The target is the phosphatidylglycerol/phosphatidylinositol transfer protein from Aspergillus.

Target sequence: MYSSFLFFTLFALSIALQFPITPPYFHVSNSWSYTDCGTPDDVLQIERISLNPDPPSAGKPCEVKITGTVNDIIEEGAYADVAVKLGRIKILKKTFDVCEAFRDYNTTIQCPVKPGSYEVTHTVHLPREIPLARYNIDAMGFTVNEDDMLCLKFVADFRFPPK

Starting minibinder: DRRVVEAFEFYYNNYLDNMAQKRKVLERRVRYYEKAGDRAKIRQLYRDYRADDRRAYRDMIRNFREAARALLA

Modelled complex:
């Protein structure tokens, strides 16, 4: 008579071994992870997102480094819709002017963005009063003429701050 | 109740800030289609913006009511 636990563990291992060595880059830690909800036709293909420090701490700066490939031109009028949720409650919804954000943050990448590979680093300052909770963050980007640019879903867990 | 007032201010300010950002993006996209001479698309962009504004206001009121119920329970 075999245990259901052994069946589950063997099945899960089987599935894990079938995936190629170079899976989509999902940076997963104890405090945060993301999923690419986009398609290969999306204008911006994210390869890596890293944080320093990881995990990030409320009230302290956090350096965000993003690497990716741009497959088609990104022009003035590109935008991103971001929603931050705590459980079922949407606590922040914001549309970003992508090109304006690049200017405001003085990034090395600027519109018009030509096809190619890019690395962008930006430091954010986390507020000291972030509620200790698990946050779900949806980000969807579009070009000026509404072509799909980006789809990311983040989970950020501030319930267990470091030390 | 001060917590109820603070909850309303949070959702209302988020709604205002979001619609201001959507307005900036709208103006960029209108300029893009002006160069193409596509007046029908421009009219559509303004209609969609107005519909988004109405929906965003309703969503803000709903989210505030849910938060207020939780605070008053």
């Amino acid at each position: 008579m075999y245990s259901s636990f052994l069946f589950f563990t063997l099945f899960a291992l089987s599935i894990a071994l079938q995936f190629p060595i170079t899976p989509p880059y999902f940076h997963v830690s104890n405090s945060w992870s993301y999923t690419d909800c986009g398609t290969p036709d999306d204008v911006l293909q994210i390869e890596r997102i890293s944080l320093n420090p990881d995990p990030p701490s409320a009230g302290k700066p956090c350096e965000v480094k993003i690497t990716g490939t741009v497959n088609d031109i990104i022009e003035e009028g590109a935008y991103a819709d971001v929603a931050v949720k705590l459980g079922r409650i949407k606590i922040l919804k914001k549309t970003f002017d992508v090109c304006e954000a690049f200017r405001d943050y003085n990034t090395t990448i600027q519109c018009p963005v030509k096809p190619g590979s890019y690395e962008v680093t930006h430091t954010v300052h986390l507020p000291r009063e972030i509620p200790l909770a698990r946050y779900n963050i949806d980000a969807m980007g579009f070009t000026v003429n509404e072509d799909d640019m980006l789809c990311l879903k983040f989970v950020a867990d501030f319930r267990f701050p470091p030390k | 109740d001060r917590r109820v007032v603070e909850a309303f201010e949070f959702y209302y300010n988020n709604y205002l800030d979001n619609m201001a950002q959507k307005r900036k993006v709208l103006e960029r996209r209108v300029r893009y289609y002006e160069k193409a001479g596509d007046r029908a698309k421009i009219r559509q962009l303004y209609r969609d913006y107005r519909a988004d504004d109405r929906r965003a206001y309703r969503d803000m009121i709903r989210n505030f009511r849910e938060a207020a119920r939780a605070l008053l329970a």

All structures and effects here come from a prediction model, and real binding may differ.

## Y11E+R28H

If only mutants that improve binding are worth keeping, does Y11E+R28H qualify? It doesn't; predicted binding falls sharply. On the binder's first helix, Y11 grazes target I89, K90 and I91, while R28 forms salt bridges with target E76 and D97. The mutant has no reliable pose. Mostly uncharged histidine may be a poor partner for those acids, though the new glutamate could also be responsible.

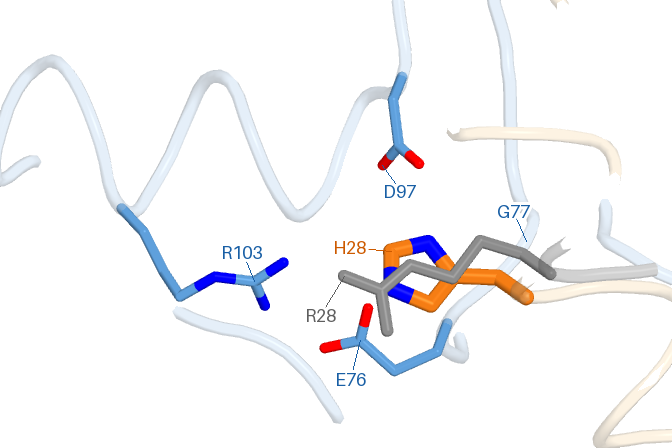
R28H near target E76, G77, D97 and R103, with the old side chain gray, the new one orange and target residues blue. In every panel, a dashed line is a polar contact in that particular model; the text follows the consensus of the predictions, so the two can differ.

## Q21E+K22Y+Y33Q

Is Q21E+K22Y+Y33Q better, worse or equivalent? Far worse, the model predicts, and it cannot place the binder with confidence. Binder Q21 rests on target K94 and T95, K22 pairs with target D81, and Y33 brushes target V144 and N145. Tyrosine cannot keep the K22 salt bridge, but the three changes can't be judged separately.

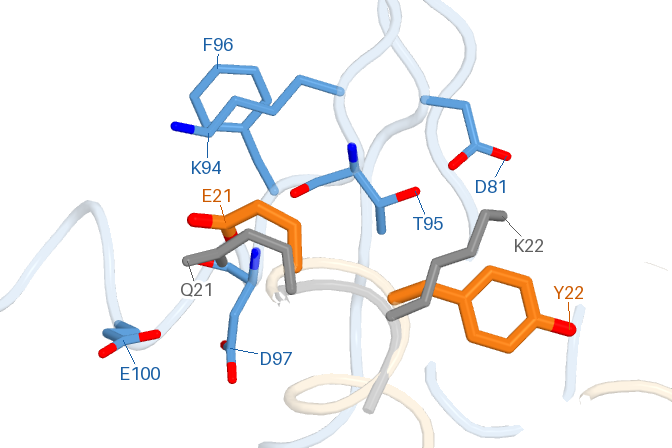
K22Y and Q21E, laid onto the earlier pose near target D81, K94 and T95.

## N18S+Y33L

Does N18S+Y33L make a better or a worse binder? A much worse one in the prediction, with no dependable pose. Binder N18 hydrogen-bonds to both the backbone and side chain of target T95, and serine may be too short to do the same. Binder Y33 has only a light contact to lose, though its change may matter too.

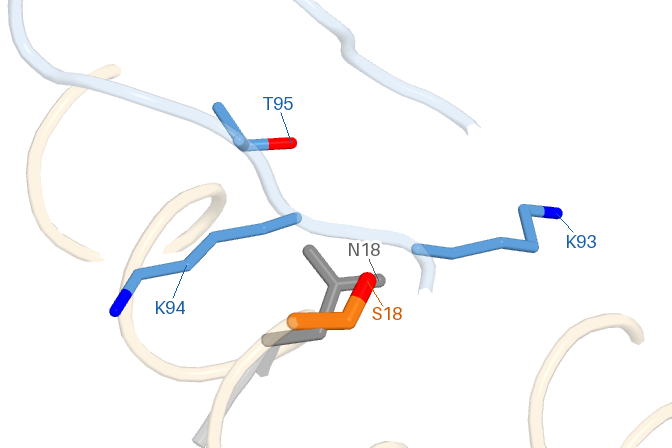
N18S, laid onto the earlier pose beside target K93, K94 and T95.

## Q21R+K24M+R28K

Does Q21R+K24M+R28K earn a place? It doesn't; expected binding drops steeply and the pose becomes uncertain. Arginine at binder position 21 brings positive charge toward target K94, and methionine cannot keep K24's salt bridge to target E100. R28K preserves the charge facing target E76 and D97, so it looks the mildest change.

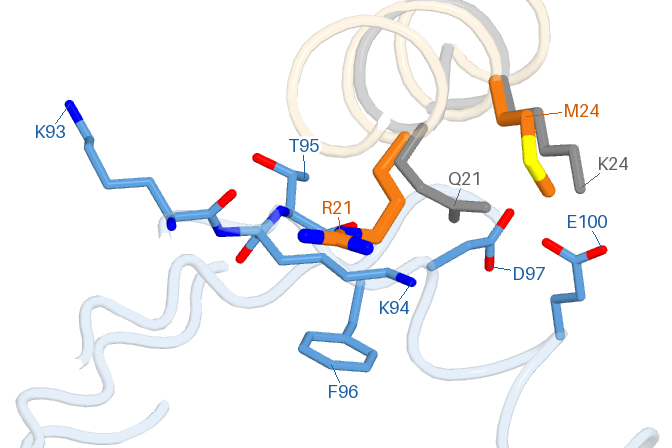
Q21R and K24M, laid onto the earlier pose near target K94, T95 and E100.

## Y11F+R28K

How does Y11F+R28K compare with the start? It is predicted to bind better. Binder K28 keeps the salt bridges to target E76 and D97 and now packs against D97. F11 still only skims the target, while E66, on the binder's second helix, gains contact with target I89. Neither change can claim the gain alone, but lysine is evidently tolerated at 28. This becomes the working design.

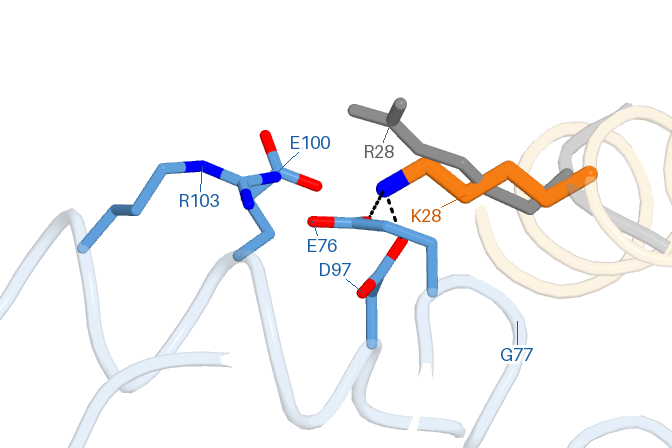
R28K among target E76, G77, D97, E100 and R103.

## K24F+Y32E

Will K24F+Y32E help or hurt? It hurts predicted binding badly, leaving no trustworthy pose. Phenylalanine cannot form K24's salt bridge with target E100. Glutamate replaces a ring lying on target V144 and N145, and its charge may be unwelcome in this acidic neighborhood.

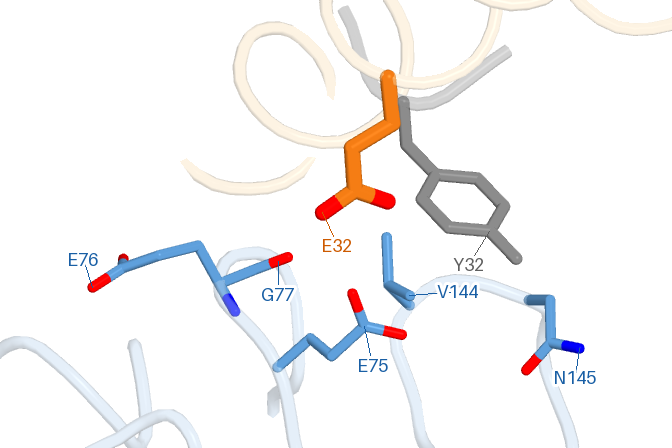
Y32E, laid onto the earlier pose near target E75, E76, V144 and N145.

## R29K+E66R

Is R29K+E66R worth keeping? No; modelled binding goes down. Lysine at binder position 29 still pairs with target E146, but loses arginine's packing on target Y79 and its hydrogen bond to the V144 backbone. Binder K41 also loses E146, while R66 gains a bond to the target's R88 backbone. Charge alone seems not to replace arginine's broad, hydrogen-bonding tip.

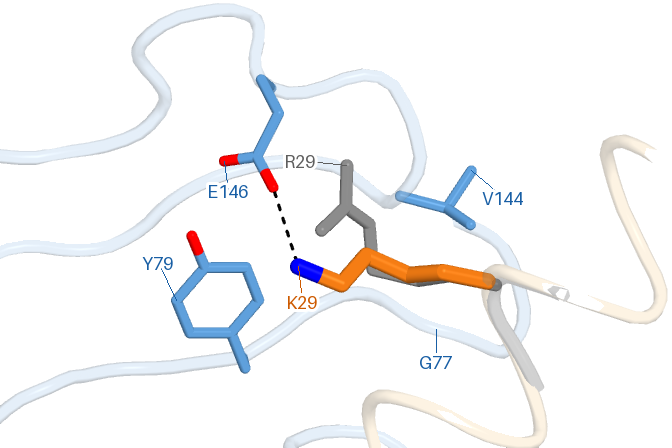
R29K near target G77, Y79, V144 and E146, with the old binder laid onto the new pose.

## A20K+Y32H+N63D

Where does A20K+Y32H+N63D land: better, worse or level? Better, by the prediction. Binder H32 stays on target V144 and, along with Y33, gains a hydrogen bond to target N145. D63 loses asparagine's bond to the target's K90 backbone, and K20 makes no lasting contact. Elsewhere, binder E66 pairs with target R88 and K24 lets go of target E100. The new polar contacts may explain the gain, and all three changes join the working design.

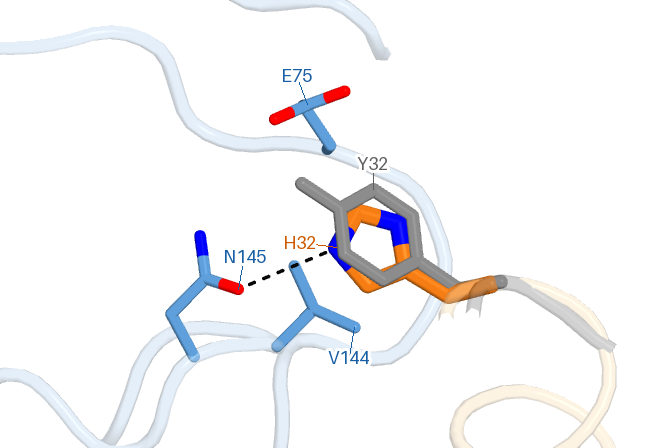
Y32H near target E75, V144 and N145, with the old binder laid onto the new pose.

## F11W+K28N

Does F11W+K28N strengthen or weaken the binder? It is expected to weaken it greatly, and no convincing pose emerges. Asparagine cannot supply K28's salt bridges to target E76 and D97. Binder F11 by now packs against target F19 and I89, where tryptophan may be too bulky.

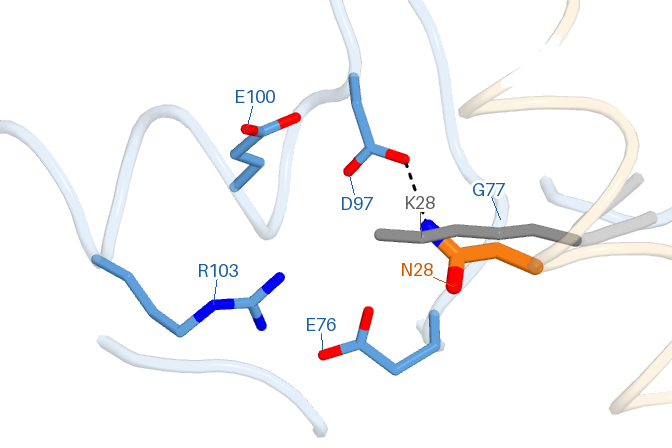
K28N near target E76, D97, E100 and R103.

## R29E+L71R

Does R29E+L71R make the cut? It doesn't; computed binding plunges and the binder's placement is unresolved. Binder L71 has no regular target contact, so suspicion falls on R29E, which turns the partner of target E146 into a like charge.

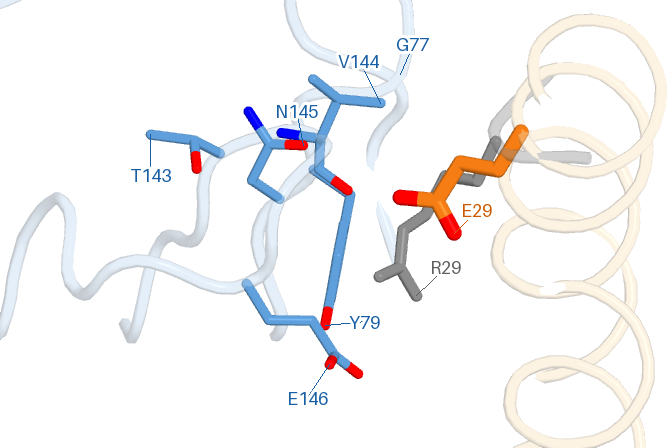
R29E, laid onto the earlier pose near target Y79, V144 and E146.

## K22Q+A56D

Is K22Q+A56D a gain, a loss or a draw? A predicted draw. Binder Q22 still rests on target T95 but gives up its hydrogen bond there and the salt bridge to target D81. On the second helix, D56 gains a salt bridge with target K93, although binder R55 now sits near that lysine too. Gains and losses may cancel, and the working design stays as it is.

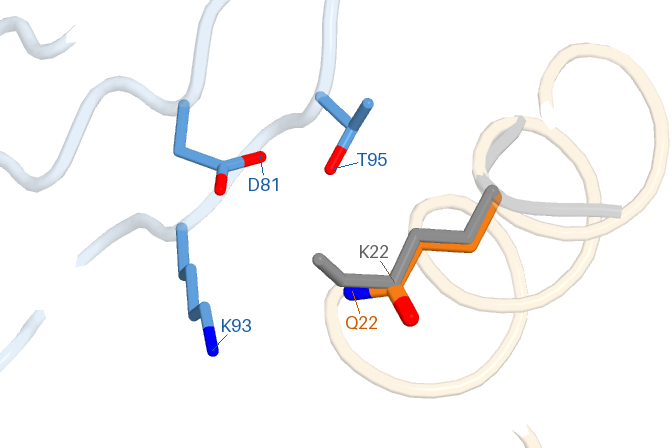
K22Q near target D81, K93 and T95.

## K28L+Y33I

Which way does K28L+Y33I move binding? Down, according to the model. Binder L28 touches target G77 but forfeits the salt bridges to E76 and D97, and I33 loses tyrosine's hydrogen bond to target N145. Binder R29 also loses its bond to the target's V144 backbone. K24 regains target E100, apparently too little to make up for the missing polar contacts.

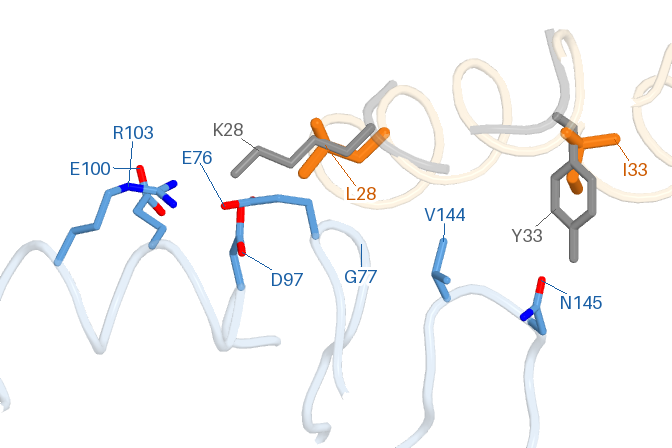
K28L and Y33I near target E76, G77, D97, V144 and N145.

## V25W+H32R

Does V25W+H32R count as an improvement? No; predicted binding is far poorer, with no settled pose. Binder V25 fits against target Y79 and D97, where tryptophan probably lacks room. Arginine at 32 may also disrupt histidine's contacts with target V144 and N145.

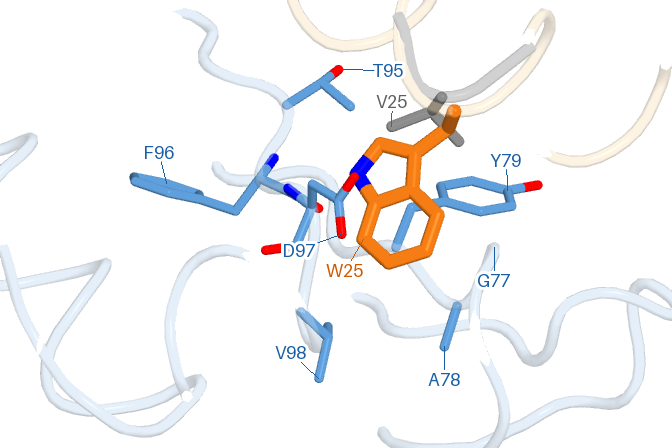
V25W, laid onto the earlier pose near target G77, Y79 and D97.

## V25L+Y33F+E66L

Is V25L+Y33F+E66L stronger, weaker or comparable? Comparable in the model, so it isn't carried forward. Binder L25 keeps valine's contacts and also reaches target G77, suggesting room for a little more bulk. F33 loses the hydrogen bond to target N145, and L66 stays on target I89 but loses the salt bridge to R88. Neither polar contact appears indispensable.

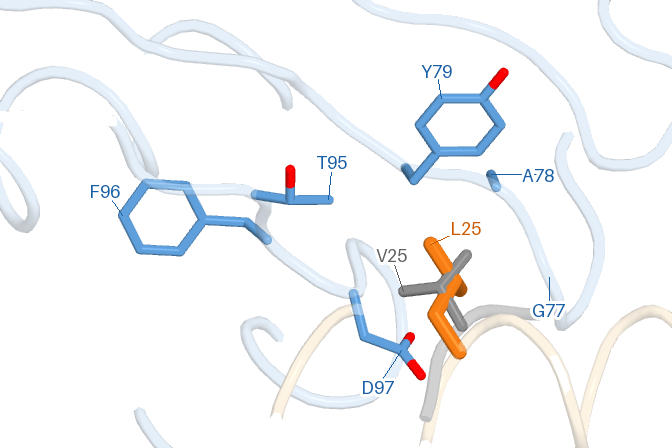
V25L near target G77, Y79 and D97.

## F10L+F11V

Does F10L+F11V leave us with a better or a worse binder? A far worse one, as predicted, and its pose shifts. Both binder phenylalanines lie on target F19, with F11 also on I89. Afterward, L10 meets target Y2 instead, V11 has no stable contact, and binder N14 loses target L92 and the K93 backbone. The rings probably help seat this end of the helix.

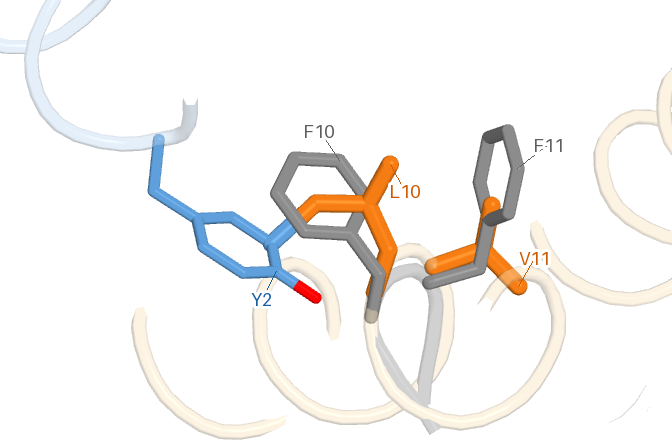
F10L and F11V with target Y2, the old binder laid onto the new pose.

## N18F+K22R+L45R

Should N18F+K22R+L45R be kept? No; expected binding declines. Binder F18 packs against target K93 and K94 but cannot make asparagine's hydrogen bonds to T95. R22 keeps the salt bridge to target D81, while R45 takes over target E146 from binder K41. Binder R29 and Y33 also lose their original hydrogen bonds. As with N18S, losing the asparagine is a plausible cause, though it is never changed alone.

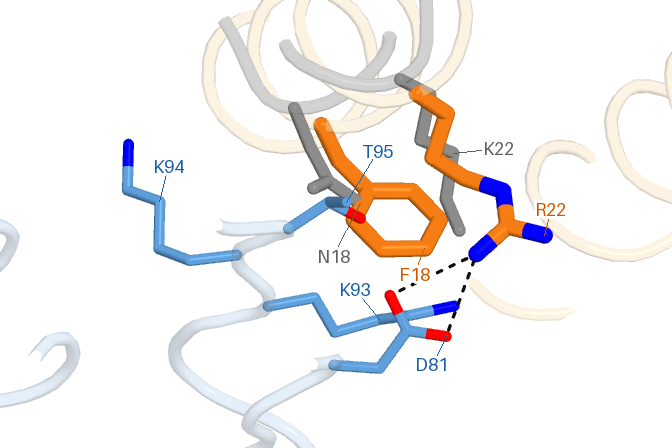
N18F and K22R near target D81, K93, K94 and T95.

## Q21D+D52Y

What is the verdict on Q21D+D52Y: better, worse or the same? Better predicted binding. Binder D21 stays on target T95 and adds a salt bridge to K94, while Y52 only grazes target K93. Binder F10 gains contact with target I91, and K22 loses its hydrogen bond to T95. The new charge pair is a likely contributor, but the earlier mutant containing Q21E fared badly, so an acid here is no guarantee. Both changes enter the working design.

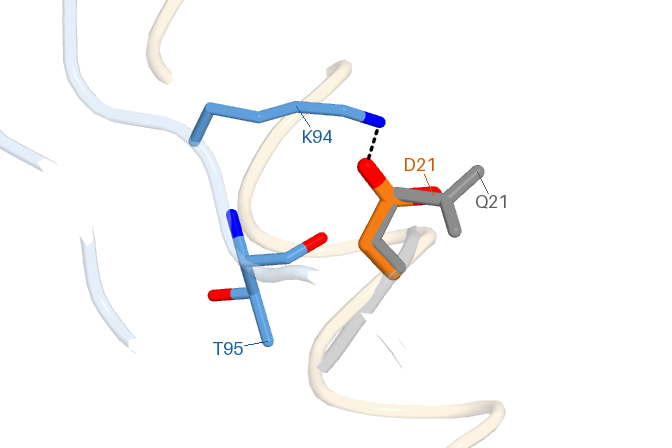
Q21D beside target K94 and T95.

## What this target wants

The best design carries Y11F+A20K+Q21D+R28K+Y32H+D52Y+N63D. It is predicted to bind far better than the start, with a confidently modelled interface.

Final sequence: DRRVVEAFEFFYNNYLDNMKDKRKVLEKRVRHYEKAGDRAKIRQLYRDYRAYDRRAYRDMIRDFREAARALLA

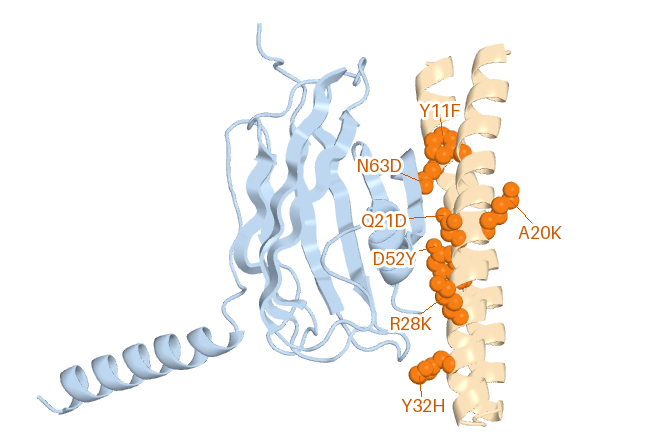
The final complex, with the target pale blue, the binder pale orange and side chains that differ from the start as orange spheres.

The predictions favor an interface carried by the binder's first helix. At one end, phenylalanines at binder positions 10 and 11 cover target I91 and I89, with the second helix's D63 and E66 also resting on I89. Asparagines at 14 and 18 hydrogen-bond to the target strand at K93 and T95. In the middle, aspartate at 21 faces target K94, lysine at 22 faces target D81, and valine or leucine at 25 fits against target Y79.

At the other end, the model prefers lysine or arginine at 28 for target E76 and D97, and arginine at 29 for target Y79, V144 and E146. Histidine at 32 and tyrosine at 33 offer hydrogen bonds to target N145.

The predictions argue against removing the positive charge at 28, putting acids at 29 or 32, replacing N18, shrinking both phenylalanines, or placing tryptophan at 11 or 25. Since every mutant combines changes, each of these preferences is an inference.